# Tuning a minibinder against UDP-N-acetylmuramate–alanine ligase

The target was UDP-N-acetylmuramate–alanine ligase from Pseudoalteromonas, possibly just one domain of it: MERLFSYGTLQQENVQQSNFGRKLAGEEAVLTGYRLSEIKISDANVVKQSGKAYHPILIFTGSVSDEVKGSCFWLTPEELAQVDRYEVAEYTRINATTKDGKSCWIYAASSEVSADL

The starting design was a 93-residue minibinder: QQQDLTEEEYRERARRAARRFINALRLIIERNEILIANIEREAREEGMSPEEFAAAILRAATQFRANLRNLFERDLGRLIAAVRDLAEHLAQQ

Here is the predicted structure of the unmutated complex.
Amino acid sequence: MERLFSYGTLQQENVQQSNFGRKLAGEEAVLTGYRLSEIKISDANVVKQSGKAYHPILIFTGSVSDEVKGSCFWLTPEELAQVDRYEVAEYTRINATTKDGKSCWIYAASSEVSADL
Amino acid sequence: QQQDLTEEEYRERARRAARRFINALRLIIERNEILIANIEREAREEGMSPEEFAAAILRAATQFRANLRNLFERDLGRLIAAVRDLAEHLAQQ
Repeated sequence: MERLFSYGTLQQENVQQSNFGRKLAGEEAVLTGYRLSEIKISDANVVKQSGKAYHPILIFTGSVSDEVKGSCFWLTPEELAQVDRYEVAEYTRINATTKDGKSCWIYAASSEVSADL
Repeated sequence: QQQDLTEEEYRERARRAARRFINALRLIIERNEILIANIEREAREEGMSPEEFAAAILRAATQFRANLRNLFERDLGRLIAAVRDLAEHLAQQ
């Protein structure tokens, strides 16, 4: 099982059912070393589908005093690979640490956009 | 047997995959350096027990290893596939 942190809509059961066909086991969690910001998404299909050009994104700071509240969910490796296939260029999956010292996966700003934020 | 891309499209896919791989590697290294520097600063300015320092360094190392493993499994894999696709296209010419 792979531990994925989410601050967004994956926390809703209807989104979990729609994407994975099941309710995900999960717990509240706090991500450290990151802050939330917004980024303009360039993929026209994503903008049309969401109705928004600006989307939340995690920005690396490296400071343990920077925290983001959310939830961690347990996915199979296959389910995590499925999430990776829908990743847009502005996001990439990386390993991070929640406040309790345990590792998790997050989707954060890719190298192509991190230099500007 | 499947509909093929143009040669330039195959070349661009390979270039993009290579650029993505190198940039992701650079970012992993840079972020690890930042994490280590922050741990050292905290130890110097606020004090850490040897046990706290060791645990912090181990967490950073574990995260670095996980990120490298993911890079080689995902991003290098994509790069190899893109280069293989280009090579196969060129051999058909």

The site consisted mostly of target strands and neighboring loops. On binder helix 1, R31, I34 and L35 gathered around target F60, while N38 reached the backbone of target G62. Helix 2 ran past target R93, N95 and T97 and placed binder R74 beside the target's acidic D84 and E87.

All structures and binding changes here were computed, and none was checked by experiment. Each round mutated the template, meaning the best design up to that point.

## Round 1: E73R

The thing to know about E73R is that it weakened the predicted interaction. Binder E73, on helix 2, had no stable target contact, yet the arginine variant could not be placed reliably. The contacts don't explain the loss, and the template stayed.

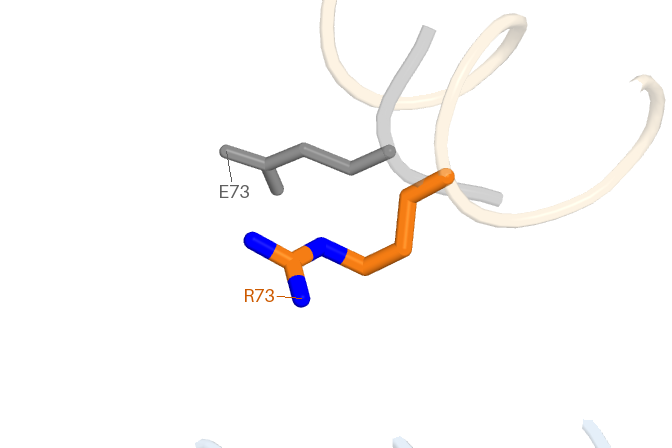
E73R, with the old side chain gray and the new one orange; target residues, blue in these close-ups, are too distant to appear here. In every panel, a dashed line is a polar contact in that particular model; some don't hold up in repeat predictions, and the text doesn't count them.

## Round 2: I34Y, L35R, Q63R

Note that I34Y, L35R and Q63R together were expected to weaken the complex greatly. Binder I34 and L35 had rested against target F60, and binder Q63 had hydrogen-bonded to target T97. No dependable pose emerged, and the set was dropped. Extra bulk and charge may have disrupted either patch.

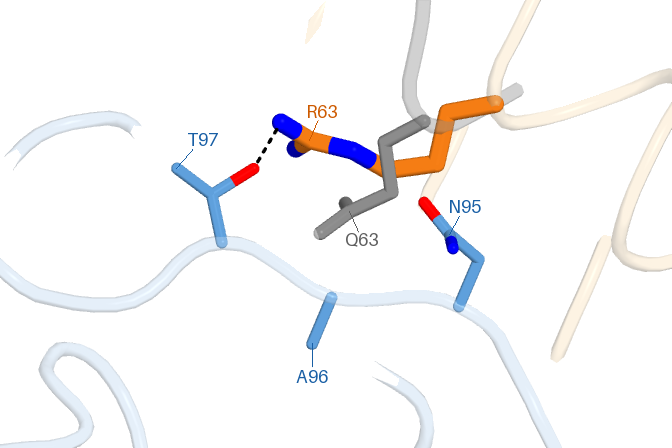
Q63R with target N95, A96 and T97.

## Round 3: A87R

Bearing A87R, the binder was predicted to bind with about the same strength. Neither side chain at this helix 2 position engaged the target steadily, which probably explains the tolerance. The template kept alanine.

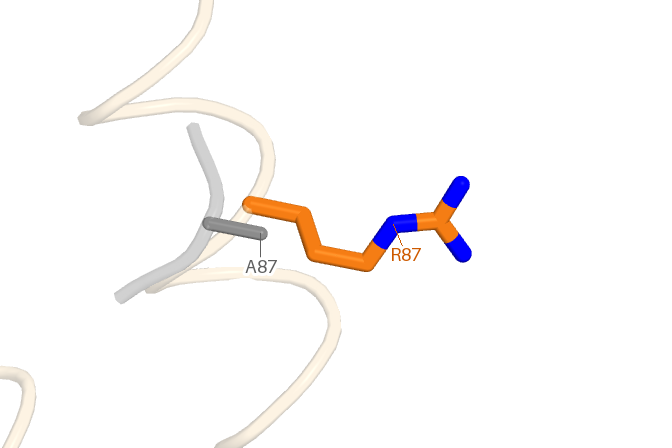
A87R, with no target residue near enough to draw.

## Round 4: L27N

Swapped into the template, L27N hardly altered modelled binding. On helix 1, the leucine had leaned on target S111, whereas asparagine only grazed target S114. That suggests the leucine contact was worth little. The mutation wasn't kept.

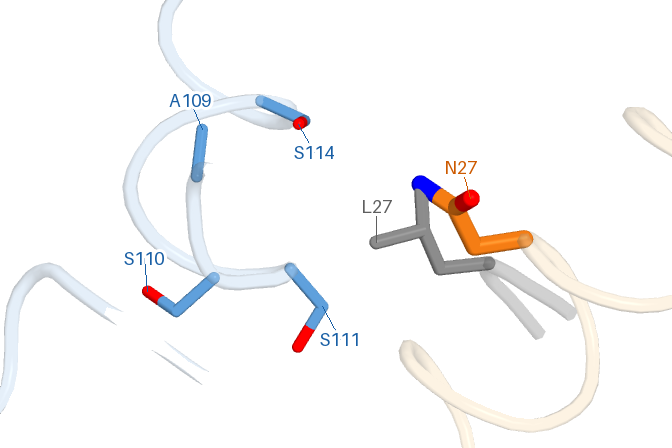
L27N with target A109, S110, S111 and S114.

## Round 5: N38F

I'd call N38F a loser for predicted binding. Binder N38 had hydrogen-bonded to the backbone of target G62, something a phenyl ring cannot do. The variant had no trustworthy pose and was discarded, leaving lost polarity and added bulk as possible causes.

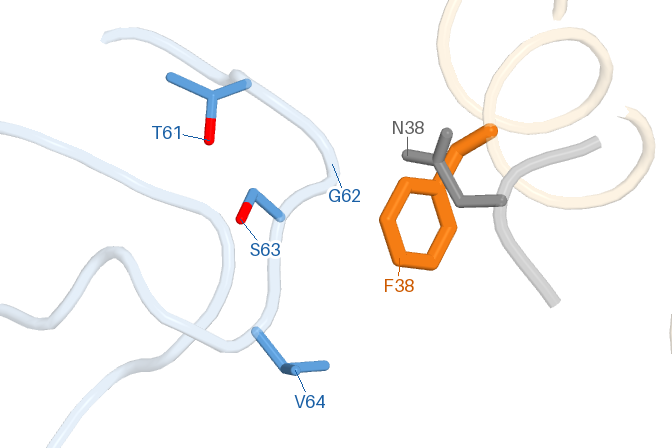
N38F with target T61, G62, S63 and V64.

## Round 6: N38S

As a variant of the template, N38S was a weaker binder in the prediction, again with uncertain placement. Serine is small and polar, so bulk alone can't explain both results here. I suspect asparagine had the reach and geometry to meet the target G62 backbone. Binder N38 stayed.

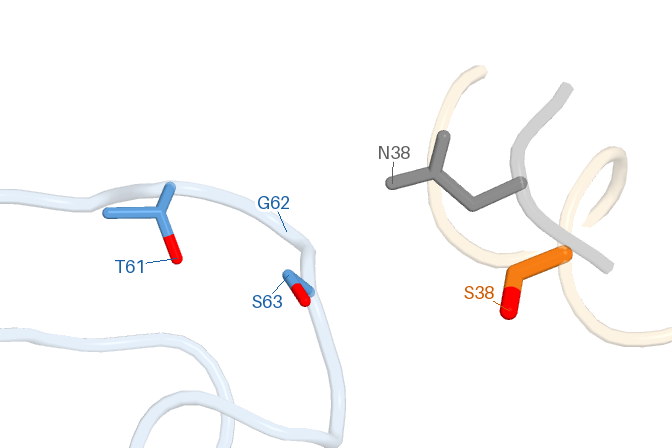
N38S with target T61, G62 and S63.

## Round 7: A24V

The thing to know about A24V is that it strengthened the computed interaction. The helix 1 alanine had skimmed target S111, and valine merely skimmed target T92, so the more telling changes lay elsewhere.

Binder R20 gained hydrogen bonds to the backbone of target A89 and Y91, and binder R31 bonded to target Y34. Meanwhile, binder L27 and R59 lost their packing against target S111 and G101, respectively. The branched side chain may have nudged the helix into a better seat. A24V joined the template.

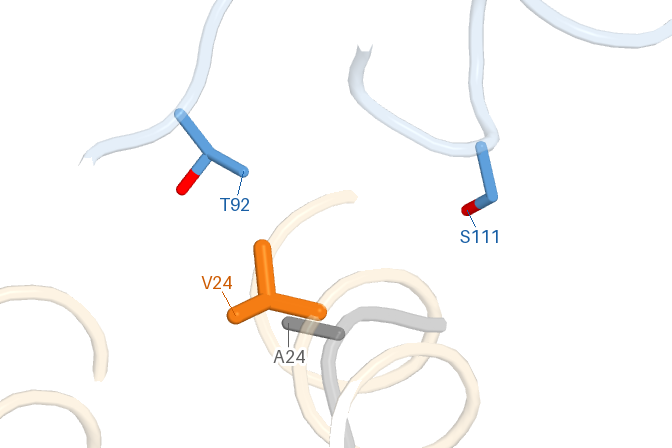
A24V with target T92 and S111.

## Round 8: R31M, Q63S, R74Q

Combined, R31M, Q63S and R74Q were expected to weaken the complex. Methionine preserved packing against target F60 and I94 but gave up the hydrogen bond to target Y34. Serine bonded to target N95 in place of T97. Glutamine forfeited the salt bridges to target D84 and E87, and binder R20 also lost its bridge to that glutamate.

Losing charge pairing seems a likely cause, though nothing isolated it. The template stood.

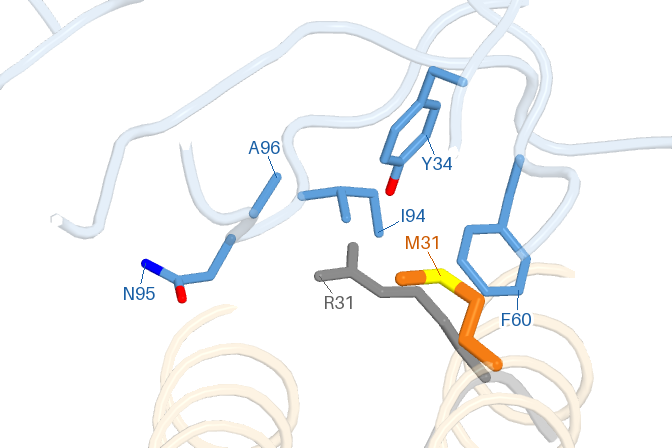
R31M with target Y34, F60, I94, N95 and A96.

## Round 9: L27Q, R31Q, A60V

Bearing L27Q, R31Q and A60V, the binder was predicted to bind far more strongly. In the template, L27 had lain against target I94. Glutamine instead settled against target S110 and S111 and hydrogen-bonded to the backbone of target A109 and S111. An amide suits exposed backbone, and glutamine's extra methylene may have supplied reach that asparagine lacked on the earlier template.

Binder Q31 retained the bond to target Y34 and the contact with target F60, while binder V60, like the alanine before it, made no lasting contact. Elsewhere, binder R20 and N23 gained hydrogen bonds to target T92 and E112, respectively. The credit can't be divided among the mutations, and all three entered the template.

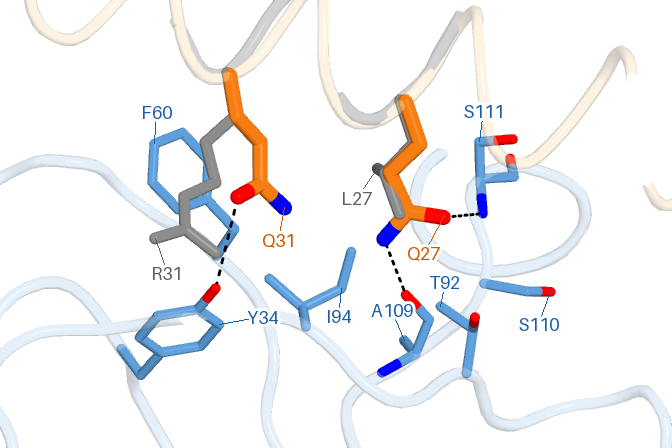
L27Q and R31Q with target residues including Y34, F60, A109, S110 and S111.

## Round 10: R20A, N23E, N67S

Swapped into the template, R20A, N23E and N67S severely impaired predicted binding. Alanine erased binder R20's salt bridge to target E87 and its hydrogen bonds to target A89, Y91 and T92. Binder E23 bonded to target S111 but let go of target E112, perhaps through charge repulsion. The shorter S67 on helix 2 lost the bond to target N95's backbone. With contacts lost on both helices, blame was hard to assign. None was kept.

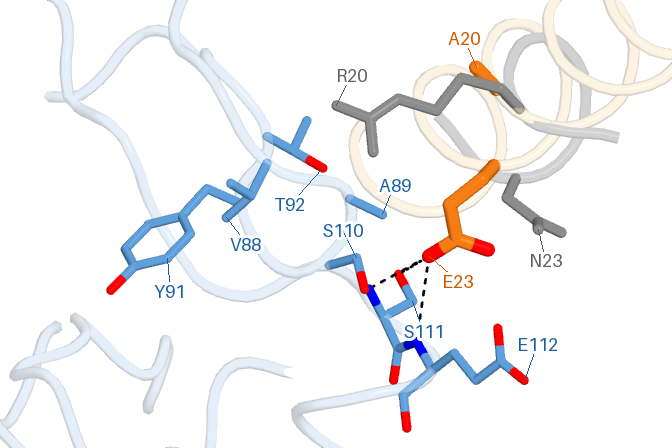
N23E and R20A with target residues including A89, Y91, T92, S111 and E112.

## Round 11: P50E

I'd call P50E neutral for predicted binding. Neither proline nor glutamate at this helix 2 position held a target contact, and the template was left alone.

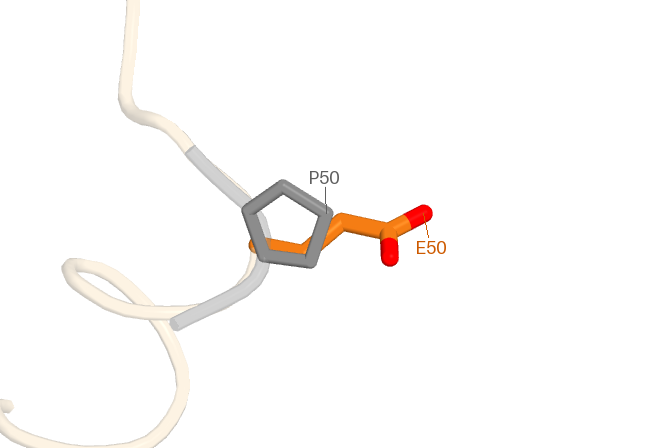
P50E, with no target residue within drawing range.

## Round 12: E46H

As a variant of the template, E46H was modelled as a roughly equal binder. This helix 1 position had no consistent partner on the target before or after, so its charge apparently mattered little. The glutamate remained.

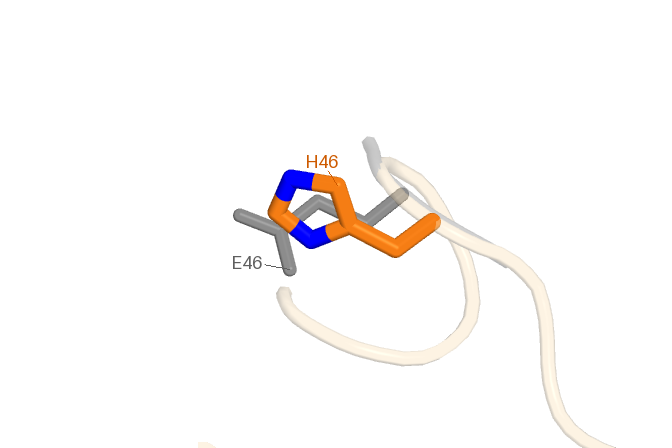
E46H, with the target too far away to be shown.

## Round 13: N23S, Q27Y, R74N

The thing to know about N23S, Q27Y and R74N is that together they weakened the predicted interaction. Serine still touched target S111 but lost the hydrogen bonds to that loop. Tyrosine traded backbone bonds for packing against target F60 and I94, and asparagine surrendered the salt bridges to target D84 and E87. The new aromatic packing apparently couldn't repay those polar losses, so the template held.

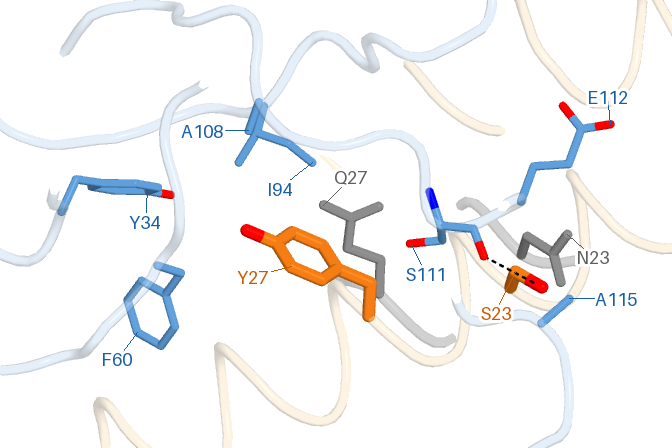
Q27Y and N23S with target residues including F60, I94, S111 and E112.

## Round 14: R20I, Q31F, N38Q

Note that R20I, Q31F and N38Q were expected to weaken the complex sharply. The variant had no credible pose and was rejected, so only the old contacts offer clues. Isoleucine and phenylalanine lack the polar groups that had engaged target E87 and Y34, and glutamine may have been too long for the bond to target G62.

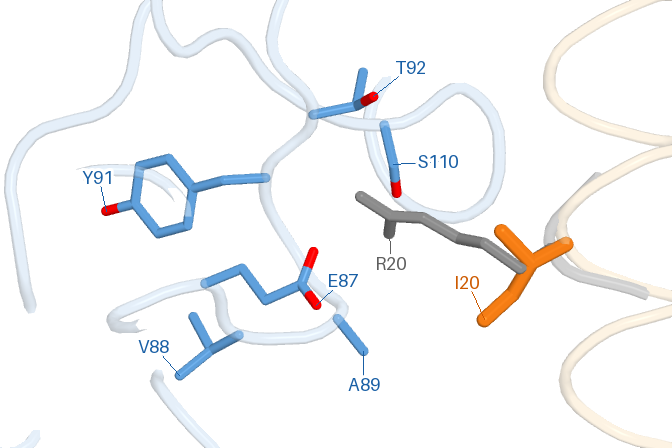
R20I, overlaid on the earlier design's pose, with target residues including E87, A89, Y91 and T92.

## Round 15: I34T, I57M, N70S

Bearing I34T, I57M and N70S, the binder had essentially unchanged predicted affinity. Threonine, branched like isoleucine, still met target F60, and binder position 57 remained without a steady contact. Serine stayed against target W105 but lost the hydrogen bond to target R93, which suggests that bond was dispensable. The set wasn't adopted.

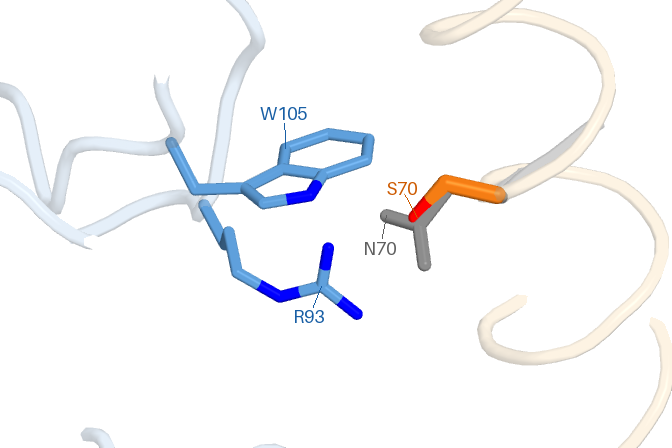
N70S with target R93 and W105.

## Round 16: I34M, A66R, R78K

Swapped into the template, I34M, A66R and R78K impaired computed binding. Methionine kept contact with target F60, and arginine stayed against target N95 while adding a hydrogen bond to target S103. Lysine lost only a glancing approach to target D84 and E87. These contacts don't account well for the decline. The template was retained.

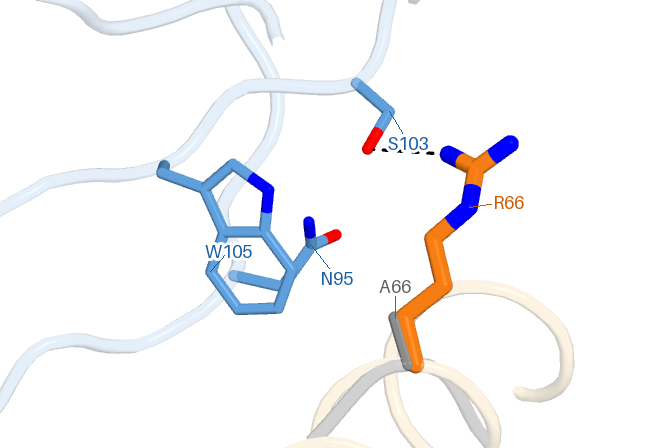
A66R with target N95, S103 and W105.

## Round 17: R20W, Q27Y, R74Q

I'd call the combination of R20W, Q27Y and R74Q a heavy loser for predicted binding. Tryptophan lay against target T92 and tyrosine against target I94, but neither reproduced the old backbone hydrogen bonds. Both arginines' salt bridges to the target's acidic patch vanished too. Aromatic bulk seemed a poor substitute for matched polar groups, and the set was dropped.

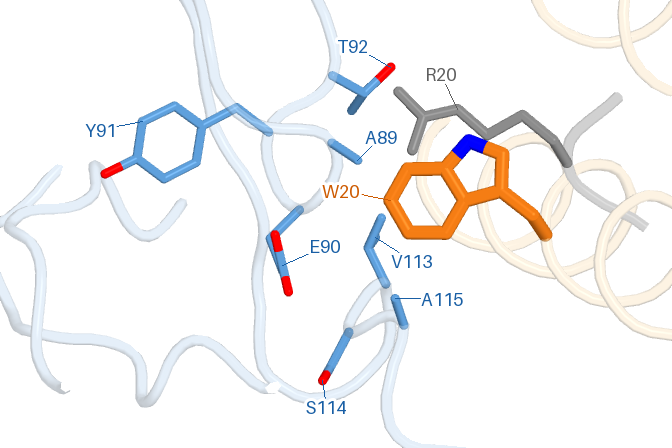
R20W with target residues including A89, E90, Y91 and T92.

## Round 18: R20A, I34M, R59N

As a variant of the template, the design with R20A, I34M and R59N was a far weaker predicted binder and wasn't kept. Methionine still touched target F60, and binder position 59 only brushed target G101 either way. Alanine again removed the network with target E87, A89, Y91 and T92, while binder R74 stopped packing against target D84. R20A is my main suspect, although I34M also appeared in the losing round 16.

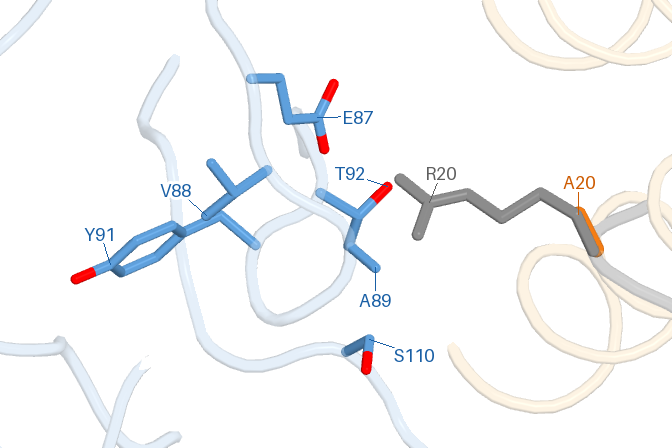
R20A with target residues including E87, A89, Y91 and T92.

## The final design

The best design came from round 9 and carried A24V, L27Q, R31Q and A60V. It had a confidently modelled interface and was predicted to bind far better than the start.

Its sequence was: QQQDLTEEEYRERARRAARRFINVLRQIIEQNEILIANIEREAREEGMSPEEFAAAILRVATQFRANLRNLFERDLGRLIAAVRDLAEHLAQQ

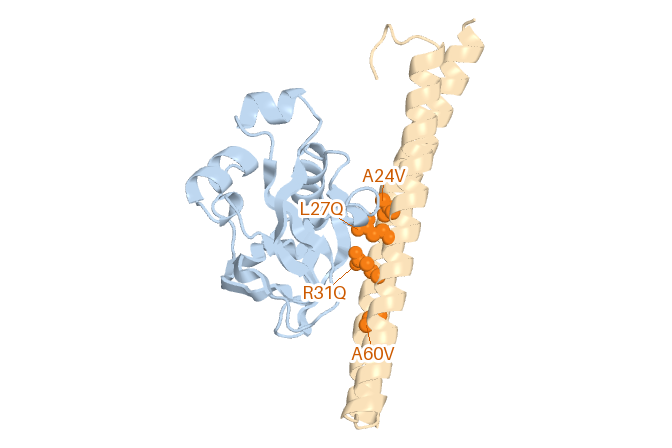
The final complex, with the target pale blue, the binder pale orange and side chains that differ from the start as orange spheres.

## What this target wants

The predictions favored arginines at binder positions 20 and 74, the first spanning target E87 and the nearby backbone, the second pairing with target D84 and E87. Every variant lacking R20 fared far worse, and every one lacking R74 also lost ground, though all carried other mutations.

They also favored valine at binder position 24 and neutral amides along the interface: N23 and Q27 at the target's S111 loop, Q31 at target Y34, N38 at target G62, and Q63 and N67 along the target's N95 strand. Binder I34 and L35 supplied aliphatic packing against target F60, with threonine apparently tolerated at 34.

By these predictions, I'd avoid exchanging the polar contacts for aromatic bulk, replacing binder N38, or reversing the charge at binder position 73. Binder positions 46, 50 and 87 accepted the mutations tried but offered no predicted gain.